The surface this nanobody covers on peptide deformylase from the Parcubacteria group is a patchwork of helices, short strands and loops, where hydrophobic side chains lie among charged ones and exposed backbone. Every effect described here rests on computed structures and a computed assessment of their interfaces, with nothing measured.

Target sequence: MAKIYPIIKSKNPLLRKVSSEIEPAKFGSNLLKKLFLDMTATMYKKDGIGLAAPQISKNIRMVVINTAEGPICMINPVITKRSTTQELGEEGCLSVPGVFGQVNRYKSVDCQFIDENGQKNLIKANKMMARVIQHEIDHLDGILFIDKLEPGSKSSDRKTERPAVKK

Starting nanobody: DVQLVESGGGVVQPGGSLRLSCVASGYTYDIYAMGWYRQAPGKEREKVAHIYFNGFTGYADSAKGRFTISRDESKNTVYLQMNSLRPEDTAAYYCRAVAGLFSRRYWGQGTLVTVSS

A model of the two together, with the target as the first chain:
């Protein structure tokens, strides 16, 4: 059974620590494969597109992201290339519930990482995936999206928008 | 803005089946996830099932093995096939959409499911 972790919130100082790199000796280990499964299950349960290990109180450089081909694990991810252009887009976070705002991000990034099998990978990401990768790596550096808000763009959850429709 | 219209609720005997539908409109195709929640009288709203943009699904323990979420090819309509219904499944069922990556949640008006002899 996959473990569902509680999500720690923005006032918890653990979210502000820089996460530790995972040692190469642990790459491909059953412990990291289990953590990938548990983080993925937690991400799905909490309706997230991504989850960083600090958000579940684990100070290690590991994230999971739900991609078009399914969930992936990124261990020790590093952005190695960034586009010259950026774009504003709305962000929110499981660790800052009910808060949203516009954040400027690179339109595309190249990201190197180790997968759950211990294999080195490179993803060239654009659009939504580029934004998610940058957001999740910030978590590993103790950075929350609220630190990067475009001035005046902060907003809260909207009420449910349900127009009356006769069946 | 996103609009969600549920249908397919009704009255059914224990052991019966119903198929709920939810049609989303008023958006392009930046819906990240769609799903079903339910709320019985006096209870808090709880997740039943969801489907992500990539086709992956998830279920609450109470729904596993009995309920199936699916989506049409256009990705603007989701279904909840509910089999082996029990009186405790009696609730208002709400469609929910998550638009954008980290983003806002939209709810339908709900469709009532009653399971009674």
């Amino acid at each position: 059974m996959a473990k569902i972790y509680p999500i720690i919130k923005s006032k918890n100082p653990l979210l502000r620590k820089v996460s530790s790199e995972i040692e190469p000796a642990k790459f491909g280990s059953n412990l990291l494969k289990k953590l990938f499964l548990d983080m993925t299950a937690t991400m799905y349960k909490k309706d997230g597109i991504g989850l960083a290990a600090p958000q579940i109180s684990k100070n290690i450089r590991m994230v999971v992201i739900n991609t078009a081909e399914g969930p992936i694990c990124m261990i020790n991810p590093v952005i190695t290339k960034r586009s010259t252009t950026q774009e504003l887009g709305e962000e929110g976070c499981l660790s800052v519930p009910g808060v949203f705002g516009q954040v400027n991000r690179y339109k595309s990034v190249d990201c190197q990482f180790i997968d759950e099998n211990g294999q080195k990978n490179l993803i060239k990401a654009n659009k939504m995936m580029a934004r998610v990768i940058q957001h999740e790596i910030d978590h590993l550096d103790g950075i929350l999206f609220i630190d990067k808000l475009e001035p005046g763009s902060k907003s809260s959850d909207r009420k449910t928008e349900r127009p009356a429709v006769k069946k | 803005d996103v609009q969600l219209v549920e249908s397919g609720g009704g009255v059914v005997q224990p052991g019966g089946s119903l198929r709920l539908s939810c049609v989303a409109s008023g958006y392009t195709y930046d819906i990240y996830a769609m799903g079903w929640y339910r709320q019985a009288p006096g209870k808090e709203r709880e997740k039943v099932a969801h489907i992500y943009f990539n086709g992956f699904t998830g279920y609450a323990d109470s729904a596993k093995g009995r309920f199936t979420i699916s989506r049409d090819e256009s990705k603007n309509t989701v279904y909840l096939q509910m089999n082996s219904l029990r009186p405790e499944d009696t609730a208002a069922y709400y469609c929910r959409a998550v638009a954008g990556l980290f983003s806002r949640r939209y709810w339908g008006q709900g469709t009532l499911v009653t399971v009674s002899s």

Numbering is sequential along each chain, not by an antibody scheme. Each round alters the incumbent, the best design so far, and is compared with it.

Round 1 pairs p.Asn54Ile with p.Leu101Met, and the variant is predicted to bind more weakly. In the incumbent, CDR2 Asn54 hydrogen-bonds to target Asn66 and the Thr67 backbone, while CDR3 Leu101 rests against target Ile49, Met128, Arg131 and Val132. Isoleucine has no polar side chain, and methionine is more flexible than leucine. Either could matter, but the variant cannot be placed reliably enough to read its contacts.

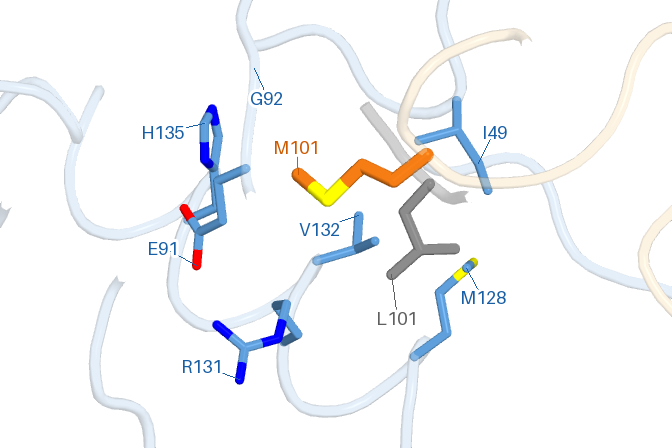
Binder p.Leu101Met near target Ile49, Met128, Arg131 and Val132, with the old side chain gray, the new one orange and target residues blue. These views use one predicted model apiece and draw its polar contacts as dashes; a bond that most other predictions lack is treated as absent in the text.

Round 2 tries p.Tyr52Met and p.Phe53Ser, which together are expected to hurt. In CDR2, Tyr52 lies against target Tyr44 and hydrogen-bonds to its backbone, and Phe53 covers target Thr67 and Ala68. Removing both rings plausibly costs buried surface, and no dependable pose emerges.

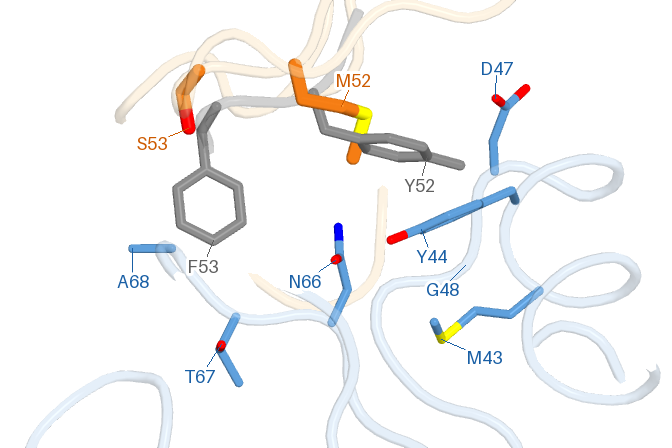
Binder p.Tyr52Met and p.Phe53Ser near target Tyr44, Thr67 and Ala68.

Round 3 combines p.Tyr32Phe and p.Tyr106Gln, giving a design predicted to bind more weakly. CDR1 Tyr32 hydrogen-bonds to the target's Gly48 backbone and Asn66, whereas CDR3 Tyr106 has no lasting contact. The missing hydroxyl at 32 is the natural suspect, although the pose is uncertain and Tyr106 might support its own loop.

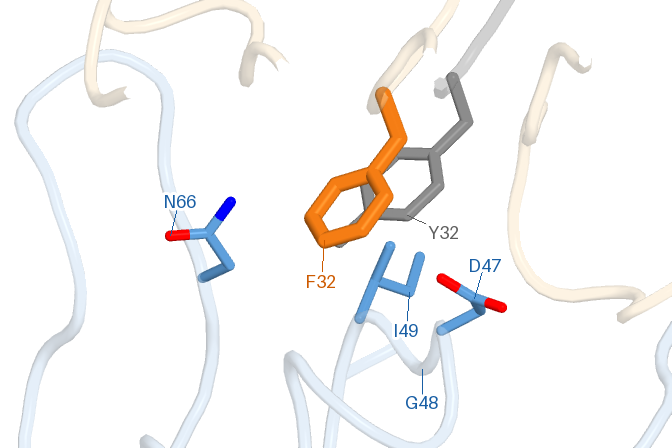
Binder p.Tyr32Phe near target Gly48, Ile49 and Asn66.

In round 4, p.Asn54Lys with p.Leu101Phe is expected to hurt. Lysine may be too long to reproduce the hydrogen bonds of Asn54, and a rigid ring may fit poorly where Leu101 sits. Without a trustworthy pose, both ideas remain conjecture.

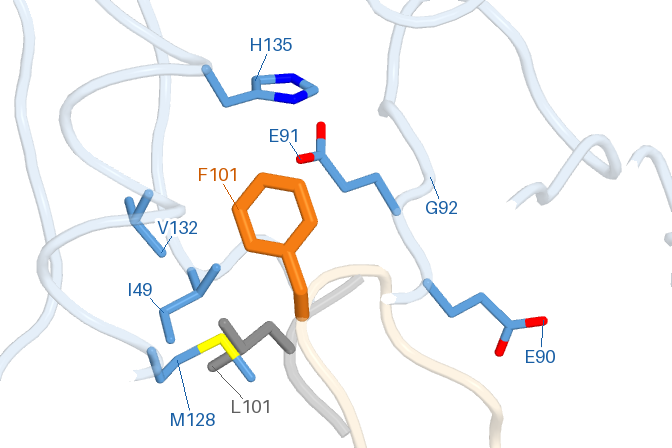
Binder p.Leu101Phe near target Ile49, Met128 and Val132.

Round 5 makes p.Asn54Asp and p.Arg104Tyr, and the pair is predicted to weaken binding. CDR3 Arg104 forms a salt bridge with target Glu90 and a hydrogen bond with Ser155, and tyrosine cannot supply that charge. Aspartate keeps the shape of Asn54 but makes it negative. The variant's placement is unclear, and the effects cannot be separated.

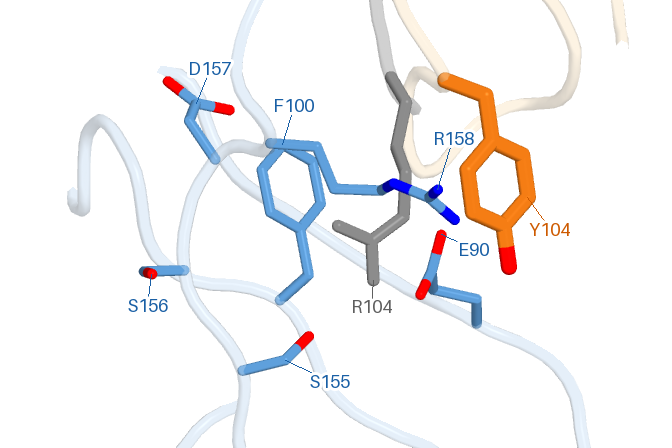
Binder p.Arg104Tyr, with the variant laid onto the earlier design's pose, near target Glu90, Ser155 and Asp157.

Round 6 tests p.Tyr52Leu alone, and it is expected to hurt. Leucine is hydrophobic but offers neither a flat ring for target Tyr44 nor a hydroxyl for its backbone. The model finds no convincing arrangement.

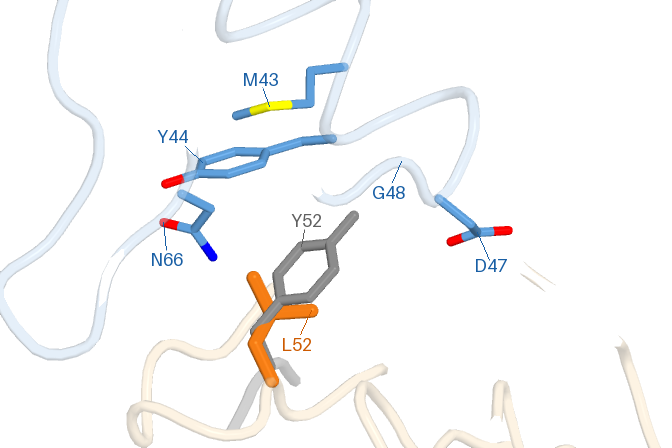
Binder p.Tyr52Leu near target Met43, Tyr44 and Asp47.

Round 7 takes p.Tyr52Met by itself, and this variant is also predicted to bind more weakly. Its pose is again unresolved. This replacement is thus harmful even without its round 2 partner, and with leucine it suggests that position 52 needs the ring, the hydroxyl or both.

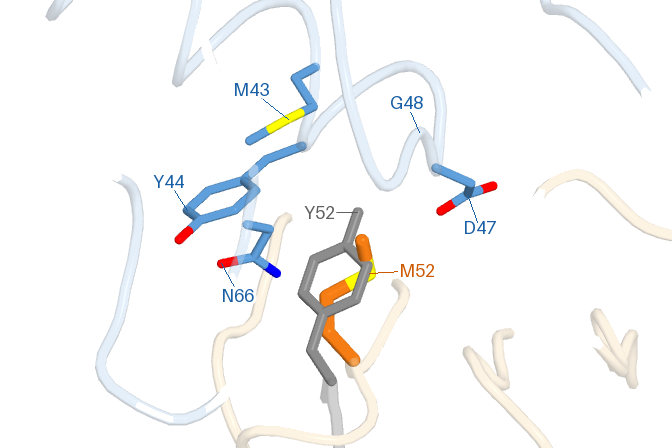
Binder p.Tyr52Met near target Tyr44, Asp47 and Gly48.

Round 8 brings p.Phe53Pro and p.Phe56Tyr, a combination expected to hurt. Proline removes the ring over target Thr67 and Ala68 and constrains the CDR2 backbone. Tyrosine adds a hydroxyl where Phe56 touches target Gly70 and Pro71. No reliable complex is available to tell which matters.

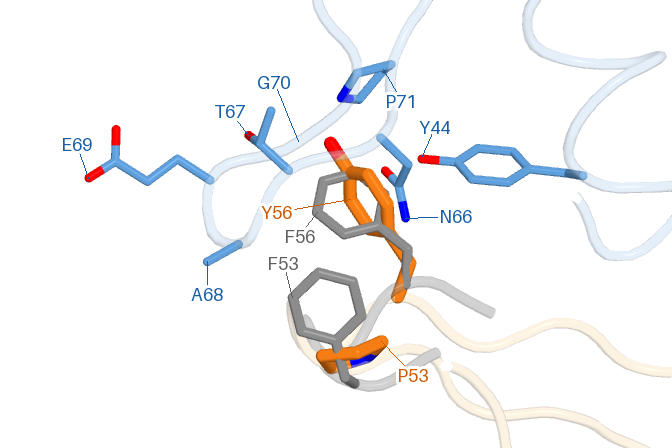
Binder p.Phe53Pro and p.Phe56Tyr near target Thr67, Ala68, Gly70 and Pro71.

Round 9 introduces p.Gly58Leu and p.Arg105Tyr, and the design is predicted to bind more tightly. CDR2 Gly58 has no steady partner, while Leu58 reaches target Tyr44. CDR3 Arg105 only grazes target Lys46 and Asp47, while Tyr105 hydrogen-bonds to the Lys46 backbone and lies against Asp47. Both positions gain contacts, apparently outweighing the one binder Leu101 loses with target Ile49, though neither can claim sole credit. This variant becomes the incumbent.

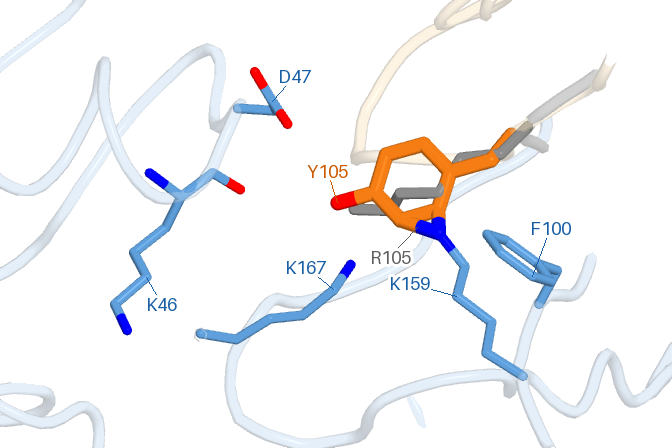
Binder p.Arg105Tyr near target Lys46 and Asp47.

In round 10, p.Phe53Asn with p.Leu58Phe is predicted to bind far more weakly. The incumbent's Phe53 spreads over target Asn66, Thr67, Ala68 and Met128, which a small polar amide would struggle to cover. A ring at 58 might also crowd target Tyr44, but the pose is too doubtful to say.

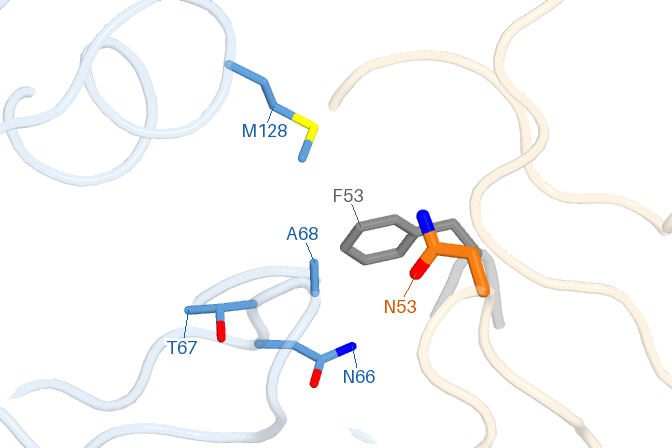
Binder p.Phe53Asn near target Asn66, Thr67, Ala68 and Met128.

Round 11 pairs p.Phe56His with p.Leu101Lys and is expected to hurt. Histidine is more polar than Phe56, which here touches target Tyr44, Gly70 and Pro71. Lysine would put a positive charge where Leu101 meets target Met128 and Arg131, inviting repulsion from the arginine. These are inferences, since the variant settles into no clear position.

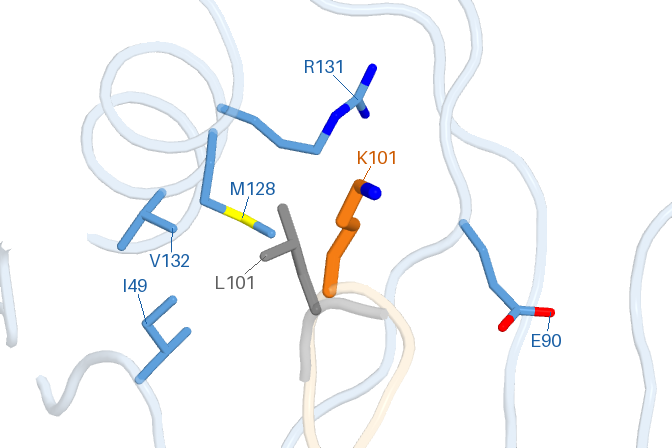
Binder p.Leu101Lys near target Ile49, Met128 and Arg131.

Round 12 isolates p.Asn54Asp, which is expected to help. Asp54 keeps the hydrogen bond to target Asn66, trades the one to the Thr67 backbone for one to Tyr44, and nestles against Tyr44, Ala68 and Gly70. A short, strong acceptor seems to suit this spot. Elsewhere, binder Arg45 and Phe53 gain contact with target Pro163 and Ile49 respectively, while binder Lys47 loses its salt bridge to target Asp47. The replacement is kept. It also points to p.Arg104Tyr as the likelier problem in round 5, although the background differs.

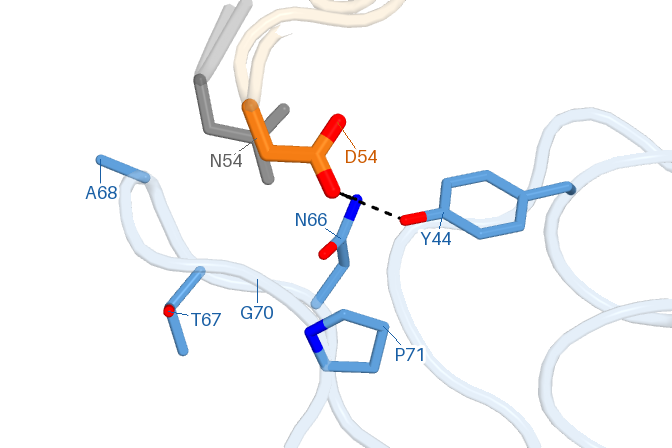
Binder p.Asn54Asp near target Tyr44, Asn66, Ala68 and Gly70.

Round 13 tries p.Val98Arg and p.Leu101Met, and the result is predicted to bind much more weakly. CDR3 Val98 sits against target Asp47. Arginine might seem a good partner for that acid, but may be too bulky for the space, while methionine could unsettle the packing of Leu101. No credible pose distinguishes these possibilities.

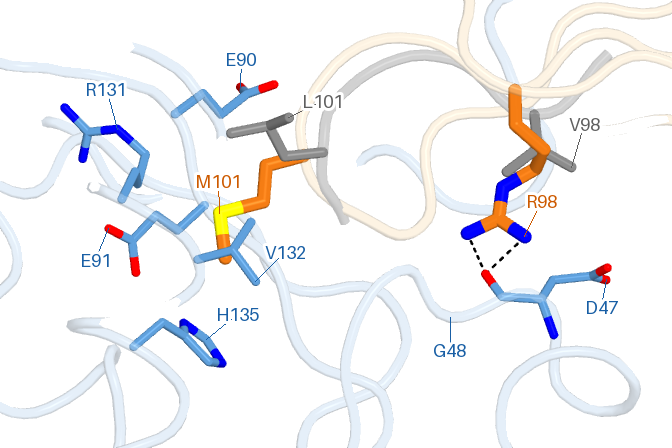
Binder p.Val98Arg and p.Leu101Met near target Asp47, Arg131 and Val132.

Round 14 makes p.Arg96Asn and p.Ser103Gly, and the design is predicted to bind far more tightly. The contacts at these CDR3 positions do not explain it. Arg96 gives up a salt bridge to target Asp47, and Ser103 a hydrogen bond to that residue's backbone; Asn96 has no steady partner and Gly103 merely brushes target Phe100. However, binder Lys47 regains its salt bridge to target Asp47, binder Tyr52 now leans on the same acid, and binder Leu101 exchanges target Met128 for Glu91. Smaller side chains may let their neighbours seat better. Both replacements pass into the new incumbent.

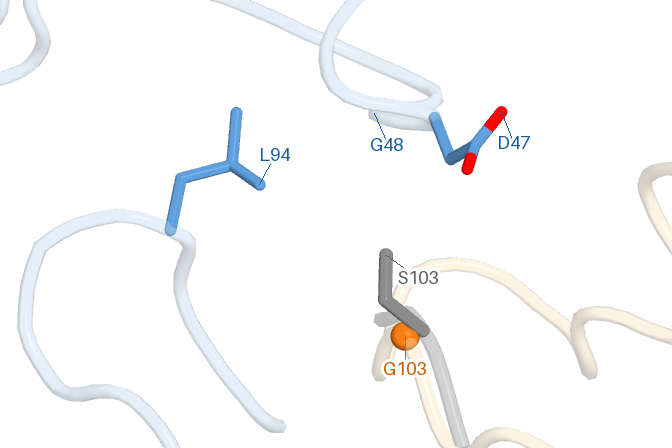
Binder p.Ser103Gly near target Asp47, Gly48 and Leu94.

Round 15 tests p.Phe53Leu, and predicted binding is about the same. Phe53 touches target Ile49, Asn66 and Thr67, whereas Leu53 touches Thr67 and Ala68. Binder Tyr32 loses its hydrogen bond to target Asn66, and binder Asp54 its contact with Ala68, at little apparent cost. Hydrophobic bulk seems sufficient here without a ring. The incumbent stays.

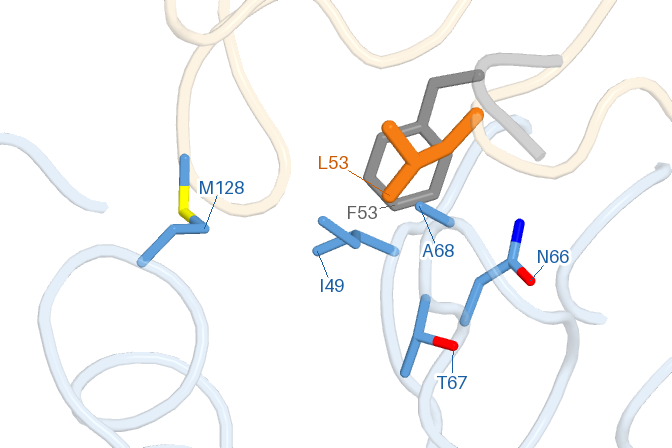
Binder p.Phe53Leu near target Ile49, Asn66, Thr67 and Ala68.

In round 16, p.Tyr32Ser is expected to hurt greatly. Tyr32 lies across target Asp47, Gly48, Ile49 and Asn66, hydrogen-bonding to the Gly48 backbone and Asn66. Serine only skims target Ile49 and Met128, and the nanobody shifts. Binder Phe53 picks up target Met128, but binder Arg45 and Tyr52 lose their packing against Pro163 and Asp47 respectively. A hydroxyl evidently does little without the ring that fills the space and positions it.

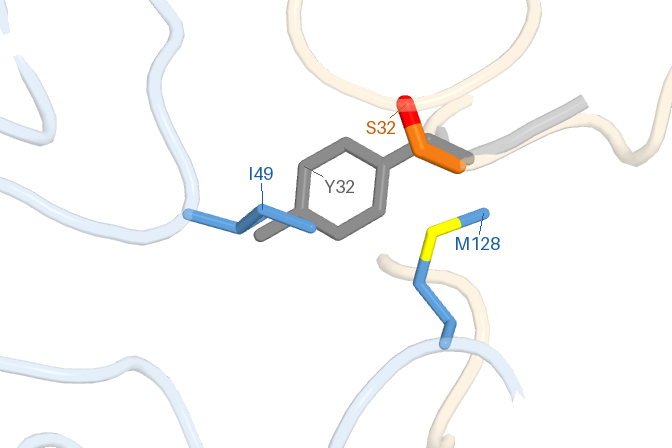
Binder p.Tyr32Ser, with the old binder laid onto the new pose, near target Ile49 and Met128.

The best design is the one from round 14, carrying p.Asn54Asp, p.Gly58Leu, p.Arg96Asn, p.Ser103Gly and p.Arg105Tyr. Its interface is modelled with confidence, and it is predicted to bind far more tightly than the starting nanobody.

Final nanobody: DVQLVESGGGVVQPGGSLRLSCVASGYTYDIYAMGWYRQAPGKEREKVAHIYFDGFTLYADSAKGRFTISRDESKNTVYLQMNSLRPEDTAAYYCNAVAGLFGRYYWGQGTLVTVSS

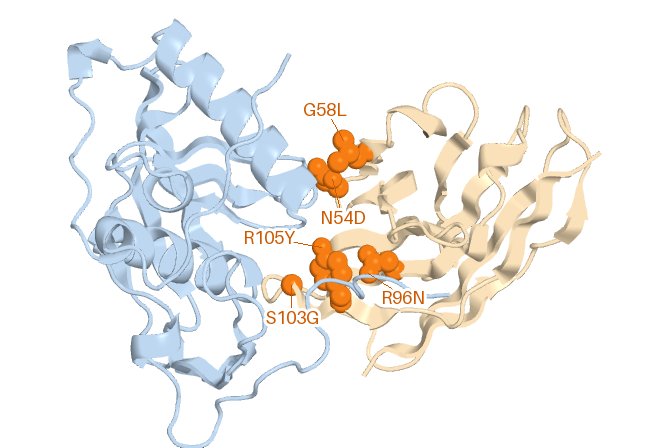
The whole final complex, with the target pale blue, the binder pale orange and side chains that differ from the start as orange spheres.

The predictions favor a binder that surrounds the target's stretch from Tyr44 to Ile49 and reaches Asn66. The firmest evidence, from single replacements, supports tyrosine at binder positions 32 and 52, providing both packing and hydrogen bonds, and aspartate at 54, facing target Tyr44 and Asn66. Position 53 accepts phenylalanine or leucine.

Paired replacements give more tentative support to binder Phe56 against target Tyr44, Leu101 against Ile49, Arg131 and Val132, and Arg104 beside the acidic Glu90 and Asp157. Around target Asp47, the favored arrangement is binder Lys47 for charge, Val98 and Tyr105 for packing, and the smaller Asn96 and Gly103 nearby. Leu58 arrives with Tyr105 but keeps no steady contact in the final model, so its role is uncertain.

The predictions argue against shrinking Tyr32 or making position 52 aliphatic and, less firmly, against a polar residue or proline at 53, replacing Leu101, or removing the charge at 104. They also caution against assuming that more arginine near target Asp47 helps, since the best design gives up the arginines at both 96 and 105.